# Changing a minibinder against a bacterial hydrogenase maturation protease

The target was a bacterial hydrogenase maturation protease.

Target sequence: MNFIDFKKSINKPADQVVFVGLGNKARGDDVAGLLFLRELKKRPEYQLSSFIEAATNPENYLERILDFHPLLVVFVDAANVGTTPGDMEWIDSGDLDTARISTHAFHISLVEHYLKIHQPLEVRYFGIRPESTTIGRPVSDAVQQKIKMFFTQ

Starting binder: HDKDDKDEEVEVIIAFLKKLLERIIKHADEEDKEVVKKIIQKAEDFVKDNDDDDEKEELLKLLESAKRKGVISEDIVELIIKLLEKGFKIFSN

This is the structural model for those sequences.
């Protein structure tokens, strides 16, 4: 998957989309969702979108998301998708446990439910395969490079 | 393993109950605020360390009363009920 495919898949005006990055900055590639958001934010195509680095506490940003009145909320997190570190895939809501999304599936399911009972919106999940999430390690070169390459196509 | 997962779920549930309280109170009149605060506090107490059927039944009666009076919407009552029961999987399977 590349950035062109990503944009086509979203299929919403940029000013109707919120991107929420999840992950623990202290755990190697568990930061991948936050790094992806930072690169996505540089793209002119989503200049009007909202970008929230929620990290490990997305519940602290619920009001900010709702105040934006989005049609679509995209969560970006590390997950055991694909086969190679840095592989990226959309994850269906029913597959959050199977994909082993890094943020606890119960937690993110509550976030989705909370948003949907207050506003009519769609929620999607974008996963990035980590190489290592060991505490204290920096993000791997493999994951960094794959994120960089995603946006050069 | 199960115990650690349950402790983390409890922390998440409490955080959501507090966010629900903040949102409902923002738009409630003073009389309704006290009812909502009582309901949310009882829900937090039940989730933390309560397995008393009488406490759960009392809380459910308060929720139903608040729903009938229009103090809390049906969707929010349903979410609170799911939060009380998530660790016990009453609606799953």
């Amino acid at each position: 998957m590349n950035f062109i495919d990503f944009k086509k898949s979203i299929n919403k005006p940029a000013d109707q989309v919120v991107f929420v990055g999840l992950g623990n900055k202290a755990r190697g590639d568990d930061v991948a969702g936050l790094l992806f958001l930072r690169e996505l934010k540089k793209r002119p195509e989503y200049q009007l979108s909202s970008f929230i680095e929620a990290a490990t506490n997305p519940e602290n940003y619920l009001e900010r998301i709702l105040d934006f009145h989005p049609l679509l909320v995209v969560f970006v997190d590390a997950a055991n998708v694909g086969t190679t570190p840095g592989d990226m895939e959309w994850i269906d809501s029913g597959d959050l446990d199977t994909a082993r999304i890094s943020t606890h599936a119960f937690h993110i399911s509550l976030v989705e439910h909370y948003l949907k009972i207050h506003q009519p919106l769609e929620v999607r999940y974008f996963g990035i395969r980590p190489e290592s999430t060991t505490i204290g390690r920096p993000v791997s070169d493999a994951v960094q490079q794959k994120i960089k390459m995603f946006f050069t196509q | 393993h199960d115990k650690d997962d349950k402790d983390e779920e409890v922390e998440v549930i409490i955080a959501f109950l507090k966010k629900l309280l903040e949102r409902i109170i923002k738009h409630a009149d003073e009389e309704d605020k006290e009812v909502v605060k009582k309901i949310i506090q009882k829900a937090e107490d039940f989730v933390k360390d309560n397995d008393d059927d009488d406490e759960k039944e009392e809380l459910l009666k308060l929720l139903e009363s608040a729903k009938r009076k229009g103090v809390i919407s049906e969707d929010i009552v349903e979410l609170i009920i799911k939060l009380l029961e998530k660790g016990f999987k009453i609606f799953s399977n």

Every structure and binding outcome here was predicted by computer, and none was measured.

## E9Q+V12A+A15T

Predicted affinity decreased sharply with E9Q+V12A+A15T, so the starting design remained the template. All three changes lay in binder helix 1, where Val12 had rested against the target's His107, while Glu9 and Ala15 had only grazed its His104 and Glu59, respectively. The mutant could not be placed reliably on the target, and no single change could be blamed.

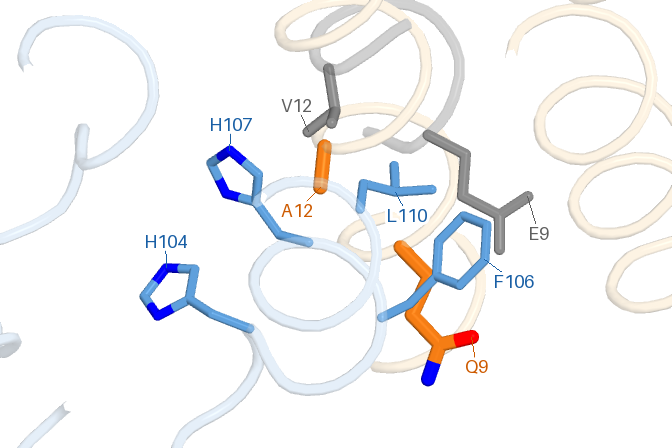
V12A and E9Q near target His104, Phe106 and His107, with old side chains in gray, new ones in orange and target residues in blue. These views use one predicted model apiece and draw its polar contacts as dashes; a bond that most other predictions lack is treated as absent in the text.

## F16I

F16I left predicted affinity about the same and was not kept. From helix 1, the binder's Phe16 had spanned target Glu59, Leu62, His107, Leu110, Val111 and Tyr114. The smaller isoleucine reached only Glu59 and Leu110. New contacts elsewhere may have compensated, as binder Val12 met target Glu59 and binder Lys82 met target His113.

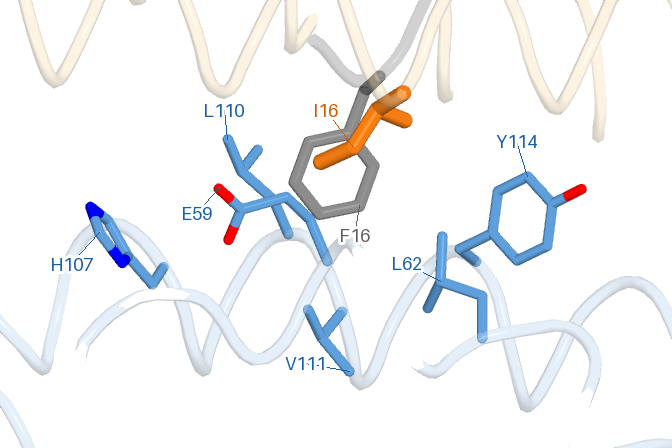
F16I among target Glu59, Leu62, His107, Leu110, Val111 and Tyr114.

## V12L+F16M+K82Q

V12L+F16M+K82Q brought a large decrease in predicted affinity. It lengthened the side chain facing target His107, replaced the binder's central ring with a flexible chain, and removed a helix 4 charge near target His113. Leucine and methionine are both hydrophobic, so shape may have mattered, but there was no trustworthy model of the complex in which to check.

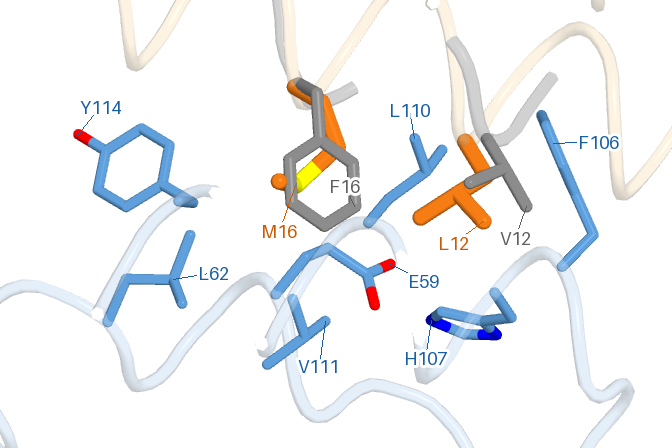
F16M and V12L beside target Glu59, Phe106, His107, Leu110 and Tyr114.

## E8G+E9Q+K19T

With E8G+E9Q+K19T, predicted affinity again decreased steeply. The binder's Lys19 had lain against target Leu62 and Tyr114, with a backbone hydrogen bond to the latter, whereas its Glu8 had no lasting partner. Glycine and threonine both favor helices less than the residues they replaced and might have loosened helix 1. The mutant's own contacts were too uncertain to read.

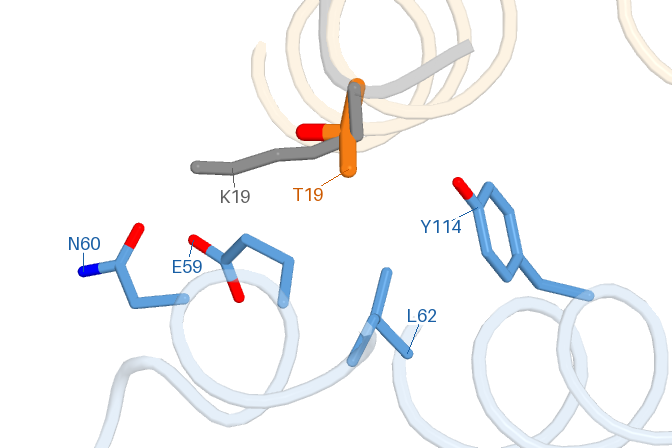
K19T, overlaid on the template's pose, near target Leu62 and Tyr114.

## E9Q

Even alone, E9Q greatly decreased predicted affinity. The change removed a negative charge from helix 1 while preserving side-chain size, and it left no convincing binding arrangement. Binder Glu9 had only brushed target His104, so the contacts did not explain so large a loss.

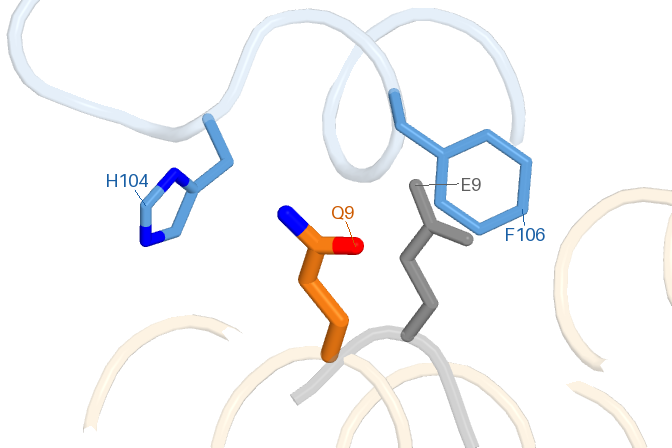
E9Q beside target His104 and Phe106.

## E9Q+K19T+L79F

Predicted affinity increased with E9Q+K19T+L79F, and this mutant became the template. On binder helix 4, Phe79 met the same target residues as the leucine had: His113, Tyr114 and Ile117. Binder Gln9 now leaned on target Phe106, while Thr19 stayed against target Leu62 and Tyr114 without the backbone hydrogen bond. Elsewhere, the binder's Val12 gained target Glu59, its Lys82 gained His113, and its Phe16 lost His107.

A larger, aromatic side chain at position 79 plausibly suited this ring-rich patch, but L79F was never tried alone. Evidently the cost of E9Q depended on the changes that accompanied it.

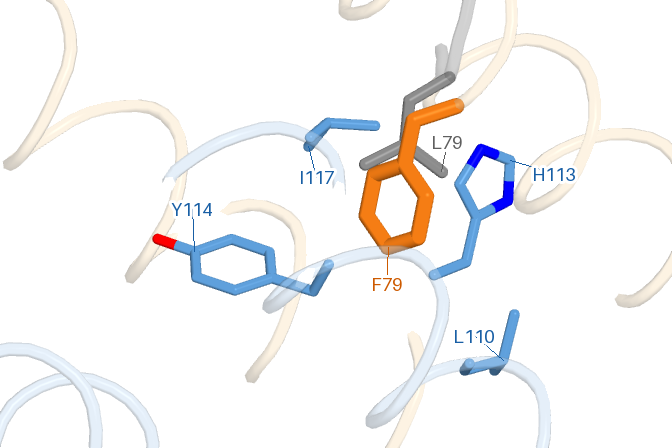
L79F with target Leu110, His113, Tyr114 and Ile117.

## E8S+V12A+K86L

Against the new template, E8S+V12A+K86L decreased predicted affinity substantially. Binder Val12 had nestled among target Glu59, Phe106 and His107, and Lys86 on helix 4 had lain along target Phe106 and Leu110. Shortening both may have stripped packing from around Phe106, although the mutant gave no dependable complex to confirm it. Binder Glu8 had made no consistent contact.

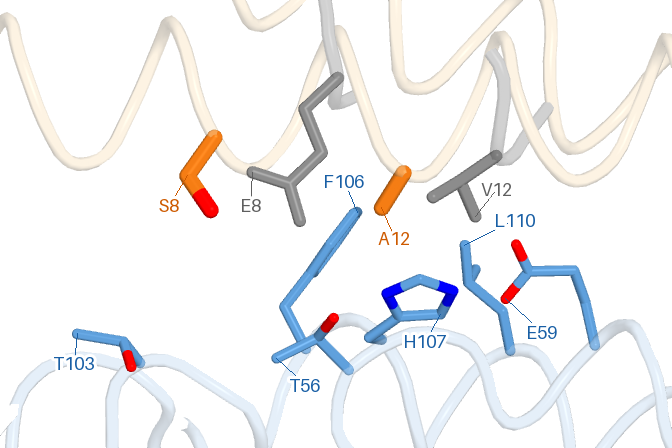
V12A and E8S near target Thr56, Glu59, Phe106 and His107.

## E8S+I25A+N50R

A large decrease in predicted affinity followed E8S+I25A+N50R. The binder's Glu8 and Ile25, in helix 1, and Asn50, in a loop, had all lacked stable contact with the target, yet the mutant's placement became uncertain. The contacts offered no explanation. One possibility is that losing the bulky isoleucine weakened the binder's own fold.

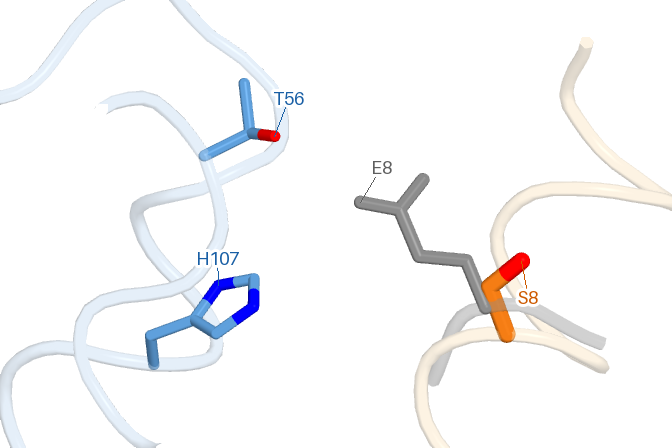
E8S, superimposed on the template's pose, near target Thr56 and His107.

## V12A+F16I+F91Y

V12A+F16I+F91Y made little difference to predicted affinity, and the template stayed. Binder Ala12 retained target Glu59 but lost Phe106 and His107. Ile16 kept the phenylalanine's partners except target Val111, and Tyr91 on helix 4 stayed off the interface. Binder Asp75 and Lys82 also lost their contacts, while its Ile13 gained target Leu110. Perhaps the smaller side chains let helix 1 settle differently, offsetting the losses.

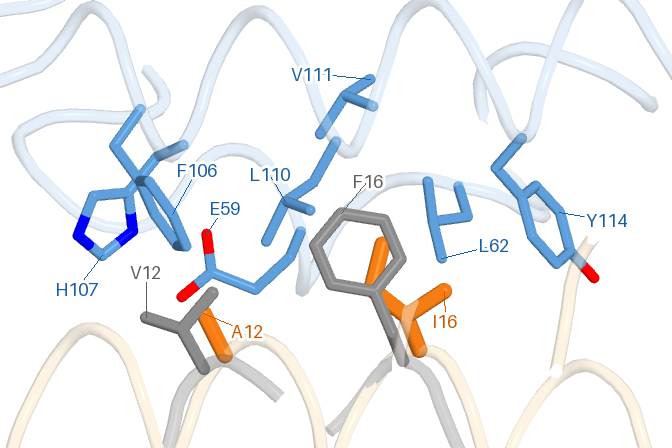
F16I and V12A facing target Glu59, Leu62, Phe106, His107, Leu110 and Tyr114.

## V12A

By itself, V12A decreased predicted affinity sharply. Alanine lacks the branches with which binder Val12 had touched target Glu59, Phe106 and His107, and no reliable complex emerged. That packing appeared important in this template, although the previous mutant showed that alanine could be tolerated alongside other changes.

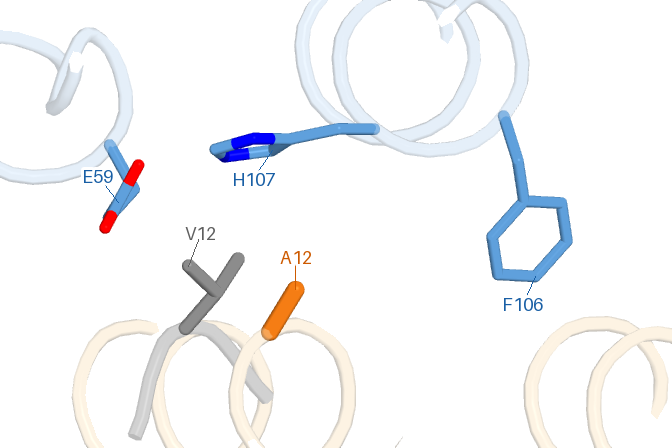
V12A next to target Glu59, Phe106 and His107.

## E8S+V36I+K82L

E8S+V36I+K82L increased predicted affinity, and all three changes were carried forward. On helix 4, Leu82 sat against target Leu110 and His113, as the lysine had, and binder Thr19 picked up a backbone hydrogen bond to target Tyr114. Binder position 8, in helix 1, and position 36, in helix 2, had no regular target partner before or after.

Leucine may have suited the site because it could cover a hydrophobic neighbor without bringing a charge along. Indirect help from the other two changes could not be excluded.

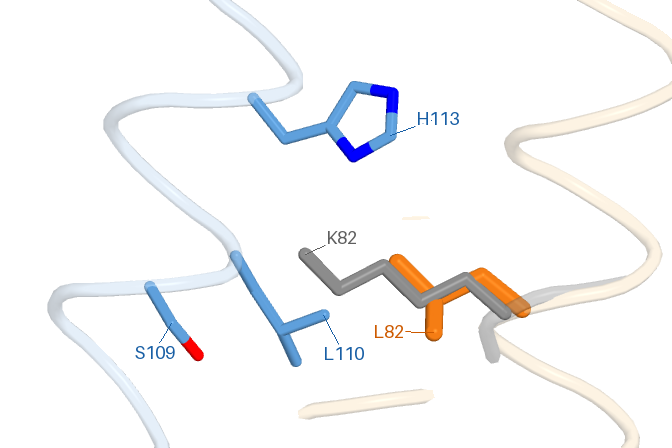
K82L alongside target Ser109, Leu110 and His113.

## H1W+F16Q+I76W

Predicted affinity decreased heavily for H1W+F16Q+I76W. The binder's terminal His1 had only skimmed target Arg27, as its helix 4 Ile76 had target Ile117. Binder Phe16, by contrast, had covered a largely hydrophobic target surface including Leu62, Leu110, Val111 and Tyr114. Polar glutamine was probably a poor match there, but with no credible model of the complex, the bulky tryptophans also remained suspects.

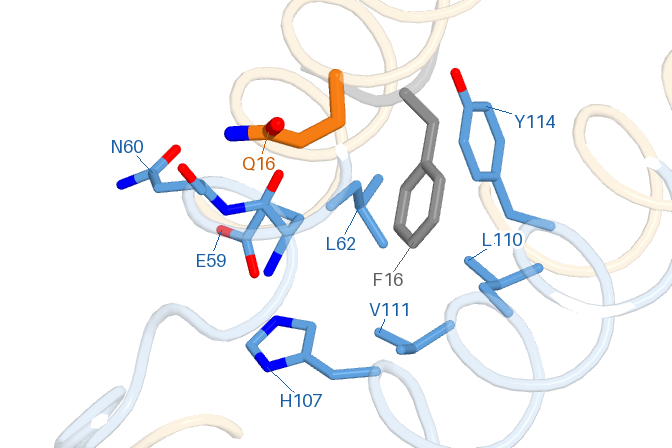
F16Q, laid onto the template's pose, among target Leu62, Leu110, Val111 and Tyr114.

## A15T

The single change A15T increased predicted affinity and joined the template. At this helix 1 position, both alanine and threonine rested on target Glu59. Threonine adds a methyl and a hydroxyl, which may have made a fuller fit against the partly polar glutamate, though no hydrogen bond was identified. The same change had appeared in the first mutant, a reminder that a combination can conceal a potentially useful change.

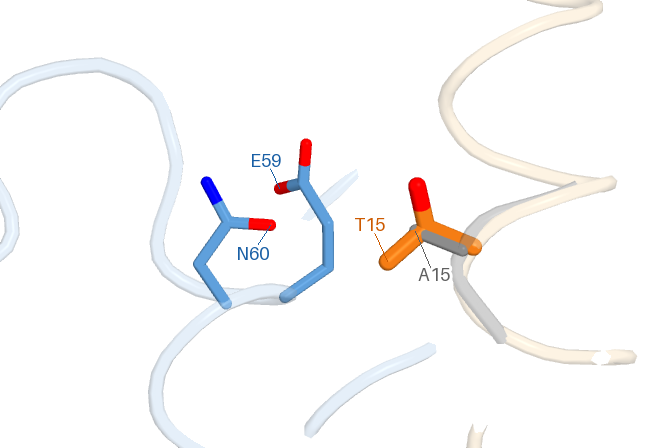
A15T beside target Glu59 and Asn60.

## N50R

Predicted affinity held roughly steady with N50R, which was not adopted. Neither asparagine nor arginine engaged the target from this binder loop. That neutrality, together with Ser8 now being in the template, pointed tentatively to I25A as the trouble in E8S+I25A+N50R.

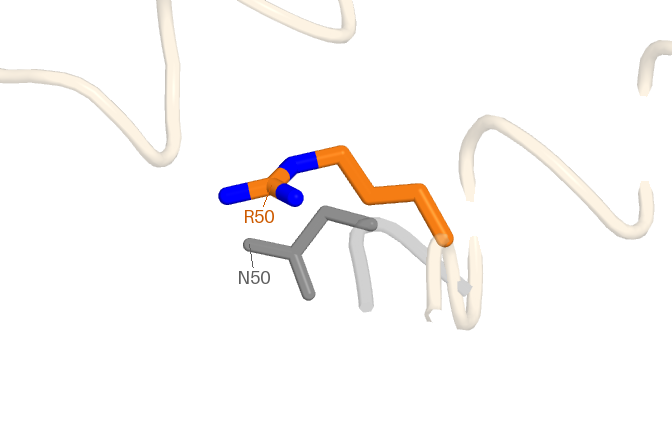
N50R, with no target residue near enough to be drawn.

## L20A

L20A produced a steep decrease in predicted affinity. Alanine still touched target Tyr114 from helix 1, but offered much less hydrophobic surface than leucine. The binder's Arg23 also lost its packing against target Glu63 and Leu66, and its Leu82 lost target His113. A new contact between binder Ile76 and target Ile117 did not make up the difference. Leu20 thus seemed to help seat the surrounding interface.

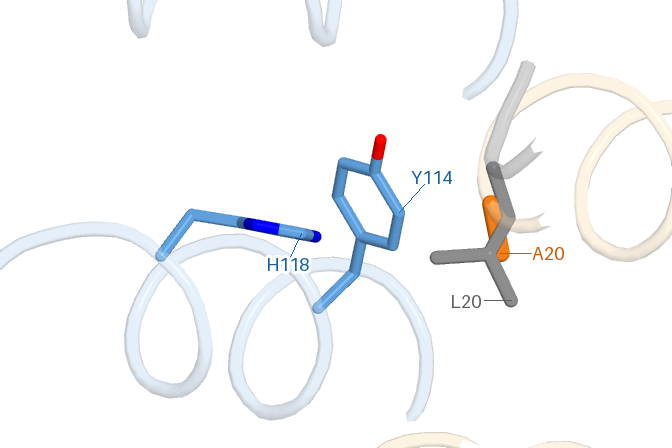
L20A near target Tyr114 and His118.

## V12A+L20A+L59V

For V12A+L20A+L59V, predicted affinity decreased. Binder Ala12 kept only target Glu59, Ala20 remained on target Tyr114, and Val59 in binder helix 3 lay outside the interface. The binder's Arg23 lost target Leu66 and its Leu82 lost Leu110 and His113, while its Lys86 gained Leu110. Thinner packing fit the decrease, but the contacts did not clearly show why it was milder than with L20A alone.

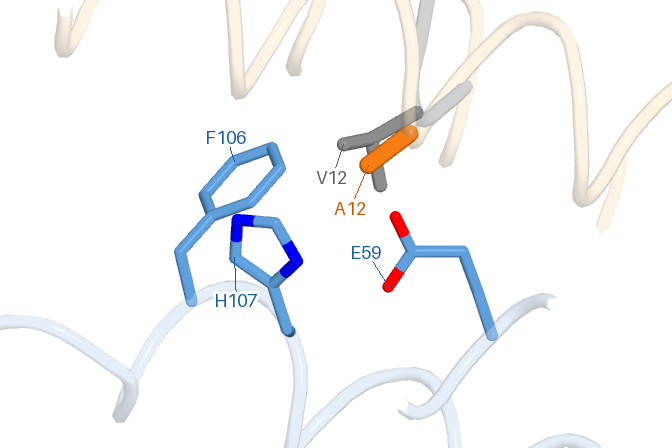
V12A opposite target Glu59, Phe106 and His107.

## V12I+F16I+L20S

V12I+F16I+L20S decreased predicted affinity by a wide margin. Binder Ile12 held target His107 but lost Glu59 and Phe106, Ile16 fell short of target Val111, and Ser20 set a small polar group against target Tyr114. The binder's Arg23, Asp75 and Leu82 parted from target Leu66, Ile117 and Leu110, respectively. Given the L20A result, losing Leu20 was a likely contributor, although this mutant did not isolate it.

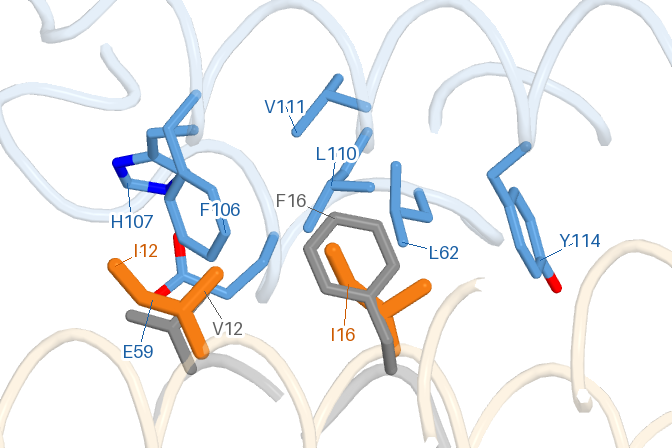
F16I and V12I against target Glu59, Phe106, His107, Val111 and Tyr114.

## E8S+E9Q+A15T+K19T+V36I+L79F+K82L

The best design overall was the template established by A15T. Its seven accumulated changes gave a large increase in predicted affinity over the start, and its interface was modelled with confidence.

Final binder: HDKDDKDSQVEVIITFLKTLLERIIKHADEEDKEVIKKIIQKAEDFVKDNDDDDEKEELLKLLESAKRKGVISEDIVEFIILLLEKGFKIFSN

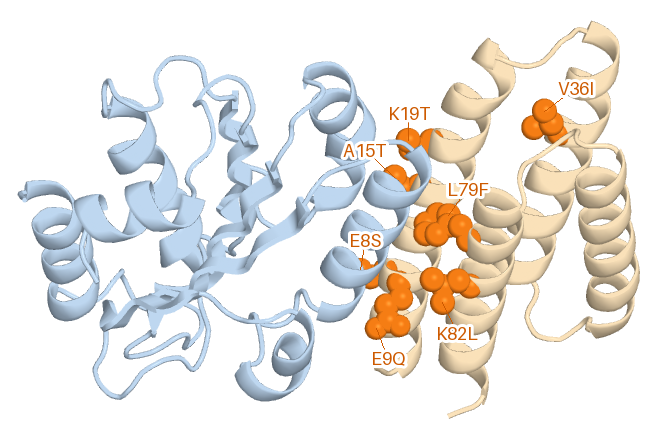
The whole final complex, with the target in pale blue, the binder in pale orange and side chains that differ from the start as orange spheres.

## What the target wanted from a binder

The predictions favored hydrophobic packing from binder helices 1 and 4. On helix 1, that meant a compact, branched Val12 against target Glu59, Phe106 and His107, and a full-sized Leu20 against target Tyr114. Between them, Phe16 covered the target patch around Leu62, Leu110 and Val111, with isoleucine a tolerable substitute. On helix 4, Phe79, Leu82 and Leu83 together covered target Leu110, His113, Tyr114 and Ile117, although the first two were only tested in combinations.

Polar side chains fit around this core. The binder's Thr15 was favored over alanine beside target Glu59, and its Arg23 formed a salt bridge with target Glu63. Binder Gln9 and Lys86 joined the hydrophobic Ile13 around target Phe106, while binder Thr19 and Asp75 met target Leu62 and Ile117, respectively.

The predictions argued against shrinking binder position 20, and against making V12A or E9Q without accompanying changes. Less directly, they cautioned against a polar residue at position 16 and against trimming Ile25, even though it made no lasting contact with the target.